# Substitutions in a minibinder against a DNA polymerase beta domain

The target was the DNA polymerase, beta domain protein region, from Bacteria.

Target sequence: MHGTDPIETAIANHPELETVLLFGSLAQGRARADSDVDIAVQARHALSAEEKMALIADLADTTGRAVDLVDLRTVGEPLLGQILAHGRRIRGSDAAYAALISRHVFDNEDFMPYVRRMLAERRKAWIG

Starting binder sequence: PSRKVRELLFAVAMVIVKLPAIGNRPMTPEEAREIIRTLEEIERELEAEKKKTKMVKLLLRIVEEHLKTIREVLEAIQ

Folding the sequences together gives this model.
Amino acid sequence: MHGTDPIETAIANHPELETVLLFGSLAQGRARADSDVDIAVQARHALSAEEKMALIADLADTTGRAVDLVDLRTVGEPLLGQILAHGRRIRGSDAAYAALISRHVFDNEDFMPYVRRMLAERRKAWIG
Amino acid sequence: PSRKVRELLFAVAMVIVKLPAIGNRPMTPEEAREIIRTLEEIERELEAEKKKTKMVKLLLRIVEEHLKTIREVLEAIQ
């Protein structure tokens, strides 16, 4: 039943979040019953510890899972590249997401294997 | 990198971002043609850069891989 996505339910209470990306096993459809929610966020301002704890609590309550929260404002490589290559956008403008890609490309000489893999994976669906 | 190259990087990033918006469904020929047109324009601007920095070369490789794939998709679906 996808009428009320528990992740979307939790993030609805956090309008300060501009970008929300799901990553890890949940984003790739490989989650086990005990898999964490791996979620990356960027807010308009740096999140306080209290704000992070409130978000983690909401996500844990709605999903029944442990939560691994990543702050996109400070995330480094190689994790940023993994999030962009395999993650799923839950919230975020195209411009905000493009800025993350730009940051990754600017700092990473090894980007081409991810490009080739993403294109190969999507080519099948695009042809049908 | 120069302001122009940073603008071209953002333009490439915007193309990359819009591809997931199509999602995991068949692309229409019109979508493929639009993406190709945009990438070809970016390619021309990158090729016109007088100094071929590492960033310009990287962006050209990214654009060329996308063009190759989307042209193959267009050929297959039309």
């Amino acid at each position: 039943m996808h009428g009320t996505d528990p992740i979307e339910t939790a993030i609805a209470n956090h309008p300060e979040l501009e970008t929300v990306l799901l990553f890890g096993s949940l984003a790739q459809g490989r989650a086990r019953a005990d898999s964490d929610v791996d979620i990356a966020v960027q807010a308009r301002h740096a999140l306080s510890a209290e704000e992070k704890m409130a978000l983690i609590a909401d996500l844990a309550d709605t999903t029944g899972r442990a939560v691994d929260l990543v702050d996109l404002r400070t995330v480094g490589e190689p994790l940023l590249g993994q999030i962009l290559a395999h993650g799923r956008r839950i919230r975020g403008s195209d411009a905000a997401y493009a800025a993350l890609i730009s940051r990754h490309v600017f700092d990473n000489e090894d980007f081409m294997p991810y490009v080739r893999r993403m294109l190969a994976e999507r080519r099948k669906a695009w042809i049908g | 990198p120069s302001r122009k190259v940073r603008e071209l990087l953002f333009a490439v990033a915007m193309v990359i971002v819009k591809l997931p918006a199509i999602g995991n469904r068949p692309m229409t020929p019109e979508e493929a043609r639009e993406i190709i047109r945009t990438l070809e324009e970016i390619e021309r601007e990158l090729e016109a850069e007088k100094k071929k920095t590492k960033m310009v070369k990287l962006l050209l490789r990214i654009v060329e891989e996308h063009l190759k794939t989307i042209r193959e998709v267009l050929e297959a679906i039309q």

All structures and outcomes here were computed rather than measured, so real binding may differ.

## The binder's N-terminal end and target Phe106

Trial 1 made p.Leu9Tyr in the starting design, which served as the template, meaning the best design so far. Leu9, in binder helix 1, lay against target Ser102, Val105 and Phe106. Predicted affinity decreased. The variant could not be placed reliably on the target, so its contacts were unknown. A larger, hydroxyl-bearing ring may have fitted poorly into the space that leucine filled.

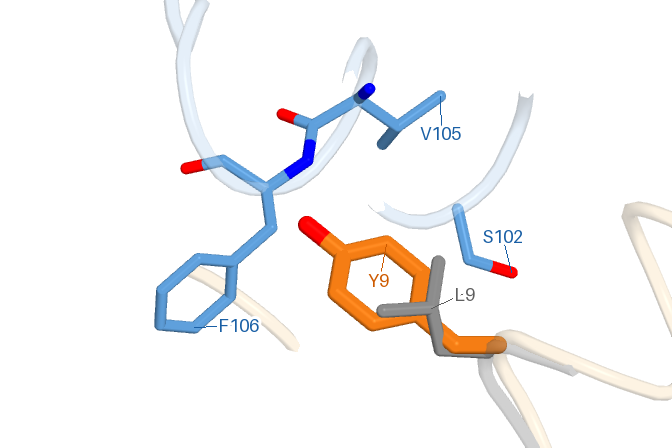
The p.Leu9Tyr substitution, with the old side chain in gray, the new one in orange, and target Ser102, Val105 and Phe106 in blue. Only one of the repeated predictions is pictured each time, with dashes for its possible hydrogen bonds; some don't hold up in repeat predictions, and the text doesn't count them.

Trial 2, p.Pro1Ala, replaced the binder's first residue, which rested on target Phe106. The variant ranked level with the template and was not kept. Alanine only grazed Phe106, while a salt bridge appeared between binder Lys54 and target Glu109. Either the proline contact mattered little or the new charge pair offset its loss.

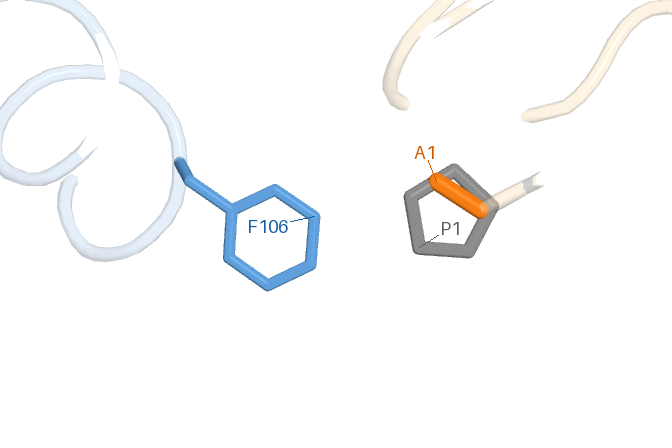
The p.Pro1Ala substitution beside target Phe106.

## Around target Trp126

Trial 3 combined p.Ile16Phe + p.Leu19Gln in helix 1, where Ile16 had touched target Ile101 and Leu19 had touched target Trp126. Predicted affinity was essentially unchanged, and the template stayed. Phe16 now met target Met118 and Leu119 and formed a backbone hydrogen bond with Arg122. Gln19 also hydrogen-bonded to Arg122 while staying against Trp126. Other contacts formed too, although binder Ile77 left target Ile127. Gains and losses may have balanced, but the effects of the two substitutions could not be separated.

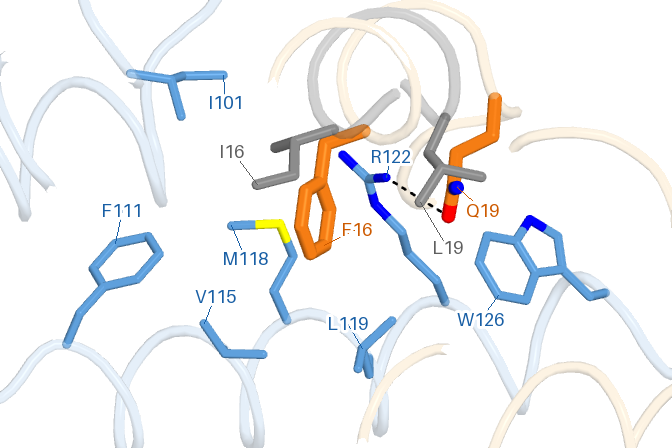
The p.Ile16Phe + p.Leu19Gln pair among target residues including Ile101, Met118, Leu119, Arg122 and Trp126.

In trial 4, p.Met27Ser altered the loop after helix 1. Met27 had both packed against target Trp126 and shared a backbone-to-backbone hydrogen bond with it. The substitution was computed to be unfavorable, and no dependable bound arrangement emerged. Serine can make the same backbone bond, so the likelier loss was methionine's long, nonpolar side chain, which suits a broad aromatic ring.

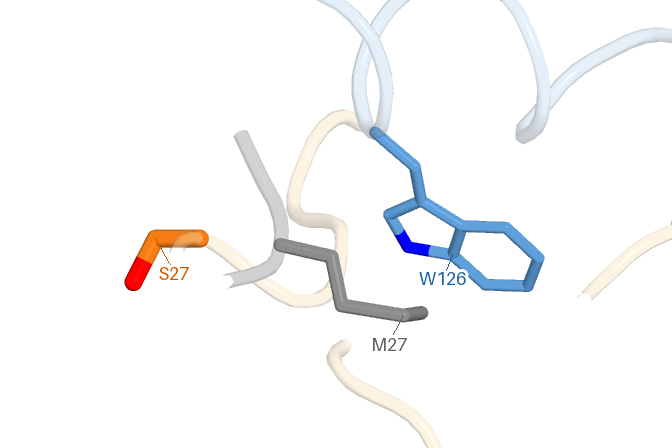
The p.Met27Ser variant laid onto the template's pose, next to target Trp126.

Trial 5 introduced p.Glu72Phe in binder helix 3, where glutamate had formed a salt bridge with target Arg123. The variant scored about the same as the template, which was retained. Phe72 leaned on target Arg123 and Ile127. An aromatic ring can lie along an arginine side chain, and such packing may have compensated for the missing charge pair.

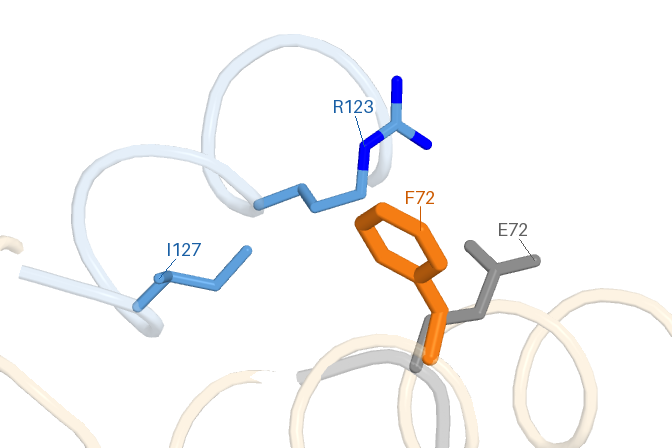
The p.Glu72Phe substitution with target Arg123 and Ile127.

Trial 6, p.Met55Ser + p.Val73Phe, changed opposite ends of helix 3. Met55 had contacted target Phe106, and Val73 had contacted target Trp126 and Ile127. The pair ranked lower than the template. Ser55 found no stable partner, whereas Phe73 kept valine's neighbors. Binder Ala76 and Ile77 lost touch with Ile127, although contacts appeared elsewhere with target Leu119 and Arg122. The cost could have come from lost packing at position 55, crowding at position 73, or both.

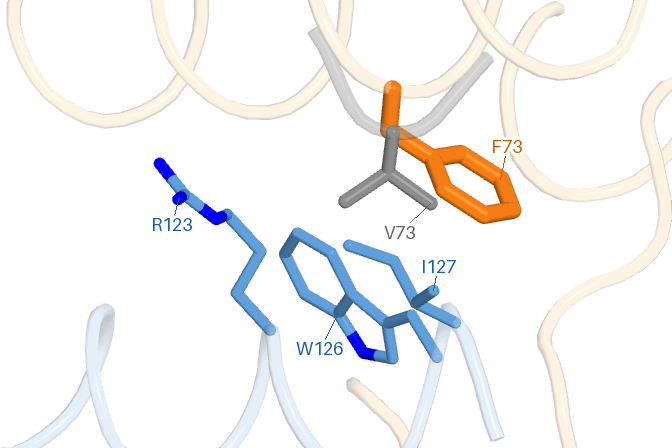
The p.Val73Phe substitution with target Arg123, Trp126 and Ile127.

## Binder helix 1 and the loop that follows

Trial 7 paired p.Lys18Tyr + p.Arg25His. Lys18, in helix 1, had made a salt bridge with target Asp94, while Arg25, in the loop, only brushed target Ala125 and Trp126. Predicted affinity decreased relative to the template. The binder's placement became uncertain, leaving no new contacts to interpret. Both substitutions removed positive charge, and tyrosine could not have sustained the salt bridge, but neither could be blamed individually.

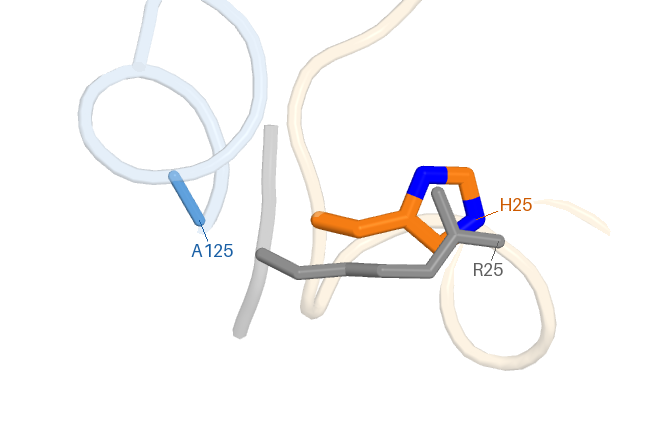
The p.Arg25His substitution near target Ala125.

Trial 8 made p.Val17Leu + p.Leu58Ile. Val17, in helix 1, sat against target Asp94, Tyr97 and Ala98, and Leu58, in helix 3, against target Met112. The variant scored below the template and had no reliable position on the target. Both substitutions preserved nonpolar character, which pointed to shape as the cause. Leucine may have been too long at position 17, or isoleucine's branch near the backbone may have been awkward at position 58.

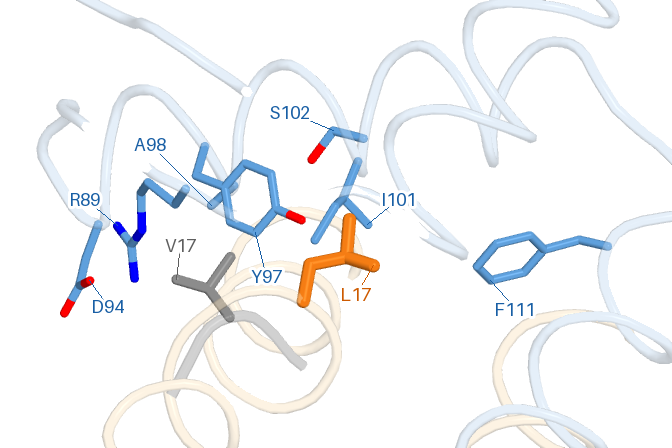
The p.Val17Leu substitution laid onto the template's pose, among target residues including Arg89, Asp94, Tyr97 and Ala98.

In trial 9, p.Pro26Val replaced a loop proline that touched Gly128, the target's last residue. The substitution was computed to be neutral and was not carried forward. Val26 contacted target Ile127 and formed a backbone-to-backbone hydrogen bond with target Ala125. Unlike proline, valine has a backbone NH to donate, but it also restrains a loop less, and these effects may have cancelled.

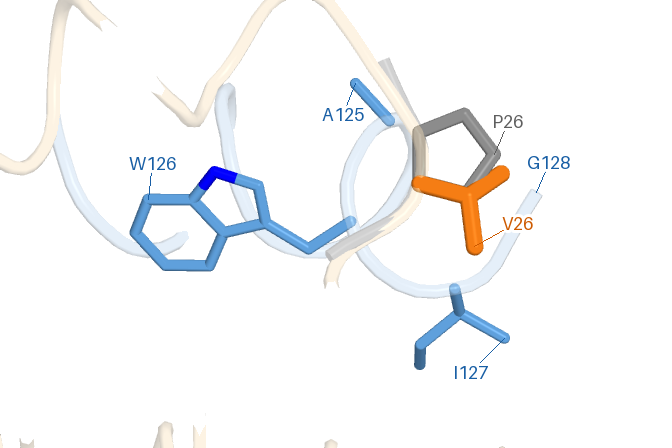
The p.Pro26Val substitution alongside target Ala125, Trp126, Ile127 and Gly128.

Trial 10, p.Val17Ala, returned to the helix 1 valine facing target Asp94, Tyr97 and Ala98. Predicted affinity increased, and this variant became the template. Ala17 kept those neighbors and added a backbone hydrogen bond with target Arg89. The smaller side chain probably let the helix settle closer to the target, and alanine's strong preference for helices may have helped. A tight space here would also fit trial 8, although that trial included a second substitution.

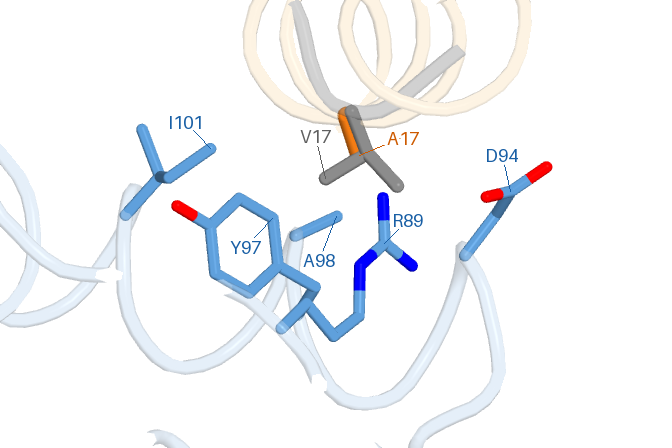
The p.Val17Ala substitution with target Arg89, Asp94, Tyr97, Ala98 and Ile101.

Trial 11 applied p.Pro20Met to the new template. Pro20, late in helix 1, made only glancing contact with target Arg89, Tyr97 and Arg122. The variant ranked about even with the template and was set aside. Met20 reached target Tyr97, Met118 and Arg122, and binder Asn24 met target Ala125. The added contacts did not explain the flat result, though ordering a flexible methionine may have cost as much as the packing supplied.

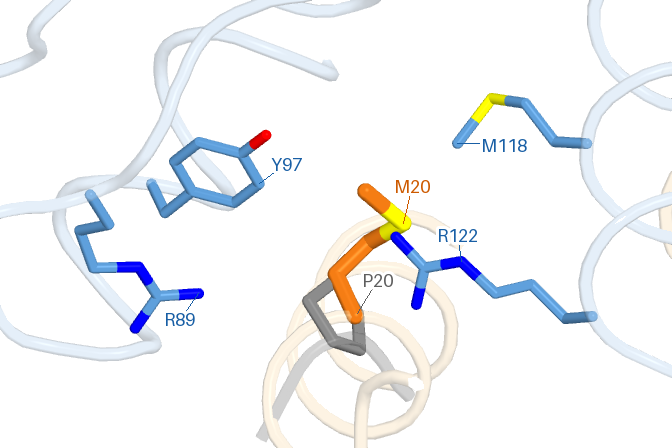
The p.Pro20Met substitution with target Arg89, Tyr97, Met118 and Arg122.

Trial 12, p.Met14Ala, shortened a helix 1 side chain that lay across target Asp94, Ala95 and Ala98. This was computed to be unfavorable. Ala14 scarcely reached Ala98. Binder Ala13 gained contact with target Ser102, but binder Phe10 and Glu65 lost their packing against target Ala95 and Arg116, respectively. Methionine's length was probably needed to cover the target's small alanines. Positions 14 and 17, about one helical turn apart, thus appeared to need different sizes.

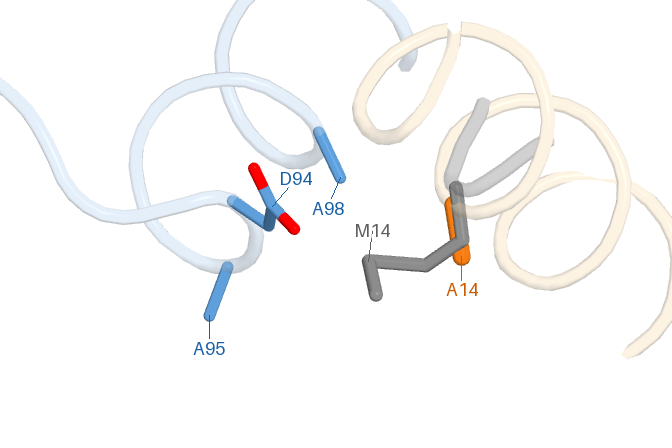
The p.Met14Ala substitution opposite target Asp94, Ala95 and Ala98.

## Binder helix 3 and target Phe111 to Arg116

Trial 13 joined p.Arg61Glu + p.Ile62Met in helix 3. Arg61 had rested on target Met112, and Ile62 on target Phe111. The pair scored above the template, and both substitutions were carried forward with Ala17.

Glu61 kept the Met112 contact and formed a salt bridge with target Arg116, which gave up its bridge to binder Glu65. Met62 spread across target Phe111, Met112 and Val115, while binder Met55 and His66 gained contacts with target Val105 and Val115, respectively. In the starting design, Arg61 had sat close to the similarly positive Arg116, so reversing its charge plausibly replaced repulsion with attraction. Methionine's longer, unbranched chain may also have followed the nonpolar surface better. Neither substitution was tested alone, so the credit belonged to the pair.

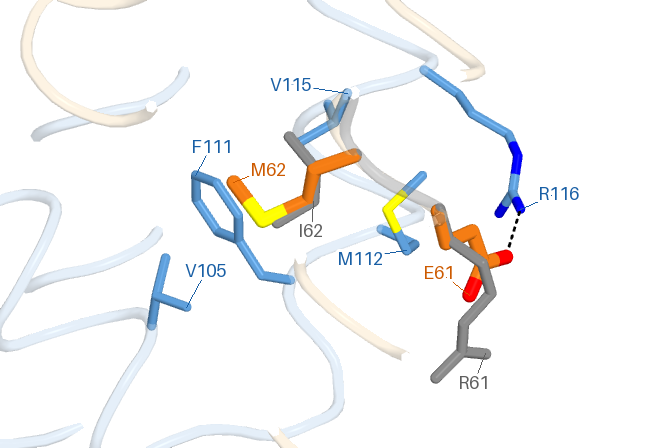
The p.Arg61Glu + p.Ile62Met pair with target Val105, Phe111, Met112, Val115 and Arg116.

## Toward the two ends of binder helix 1

In trial 14, p.Lys18Gly removed a side chain that, in this template, touched target Asp94 without forming a salt bridge. Predicted affinity held steady, and the template was kept. Gly18 hardly met Asp94, binder Phe10 lost target Ala95, and binder Lys54 paired with target Glu109. The lysine at position 18 seemed to contribute little in this background.

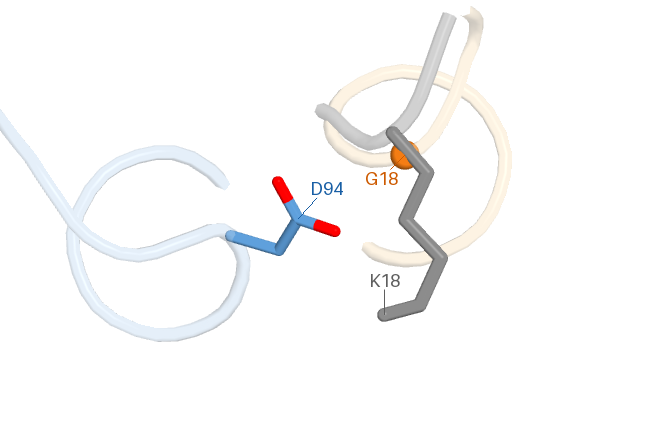
The p.Lys18Gly substitution beside target Asp94.

Trial 15, p.Pro1Leu, revisited the terminal proline lying on target Phe106. The variant scored on a par with the template and was not adopted. Leu1 maintained that contact, while binder Ile16 gained target Met118 and binder His66 lost target Val115. Together with the alanine in trial 2, this suggested that side-chain size mattered little here, as is common at a chain end.

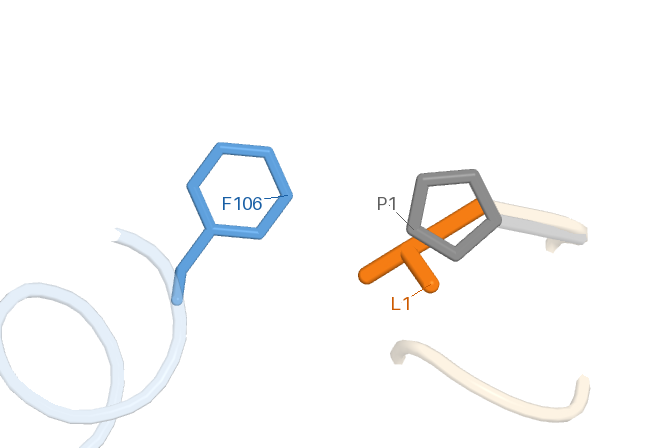
The p.Pro1Leu substitution next to target Phe106.

Trial 16 made p.Pro20Leu, at the helix 1 proline that skimmed target Arg89, Tyr97 and Arg122. The variant ranked higher and became the template. Leu20 packed against target Tyr97 and Met118 and made a backbone hydrogen bond with Arg122. Binder Phe10 gained target Ala99 and binder Lys54 bridged to target Glu109, while binder Ala17 and Glu65 gave up some packing.

Removing proline was unlikely to be the whole explanation, because methionine had done so without benefit. Leucine may have filled the site with less flexibility to lose. However, methionine was tried before positions 61 and 62 changed, so the comparison was imperfect.

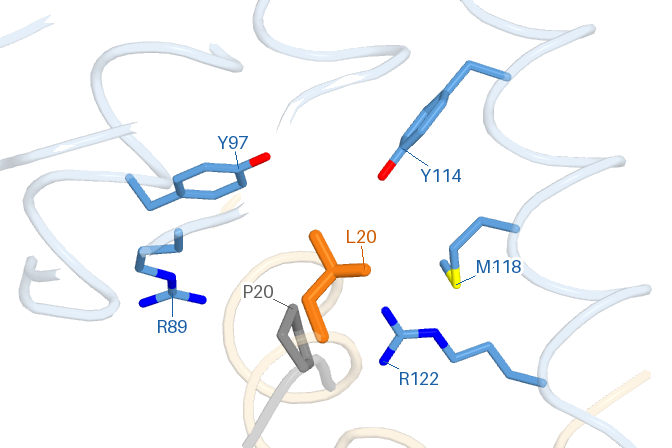
The p.Pro20Leu substitution with target Arg89, Tyr97, Tyr114, Met118 and Arg122.

## The interface as a whole

The best design overall carried p.Val17Ala + p.Pro20Leu + p.Arg61Glu + p.Ile62Met. It ranked far higher than the starting design, and its interface was predicted with confidence.

Final binder sequence: PSRKVRELLFAVAMVIAKLLAIGNRPMTPEEAREIIRTLEEIERELEAEKKKTKMVKLLLEMVEEHLKTIREVLEAIQ

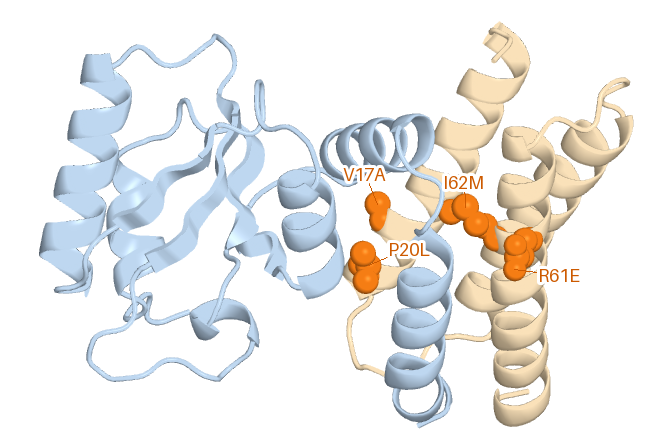
The whole final complex, with the target in pale blue, the binder in pale orange, and side chains that differ from the start as orange spheres.

The predictions favored a largely nonpolar binding face with side chains sized to each site. On binder helix 1, that meant leucine at position 9 against target Val105 and Phe106, a long methionine at 14 over target Ala95 and Ala98, a small alanine at 17 beside target Asp94 and Tyr97, and leucine at 20 against target Tyr97 and Met118. In the binder's loop, they favored keeping Met27 on target Trp126. On helix 3, they favored glutamate at 61, facing target Arg116, together with methionine at 62 on target Phe111 and Met112.

Binder positions 1, 26 and 72 tolerated the substitutions tried, as did 16 and 19 together, and position 18 accepted glycine. Extra contacts alone did not reliably raise predicted affinity.

The predictions argued against a bulky ring at binder position 9 and against short side chains at 14 or 27. They also disfavored p.Met55Ser + p.Val73Phe, p.Lys18Tyr + p.Arg25His and p.Val17Leu + p.Leu58Ile, although that evidence applied only to each pair as a whole.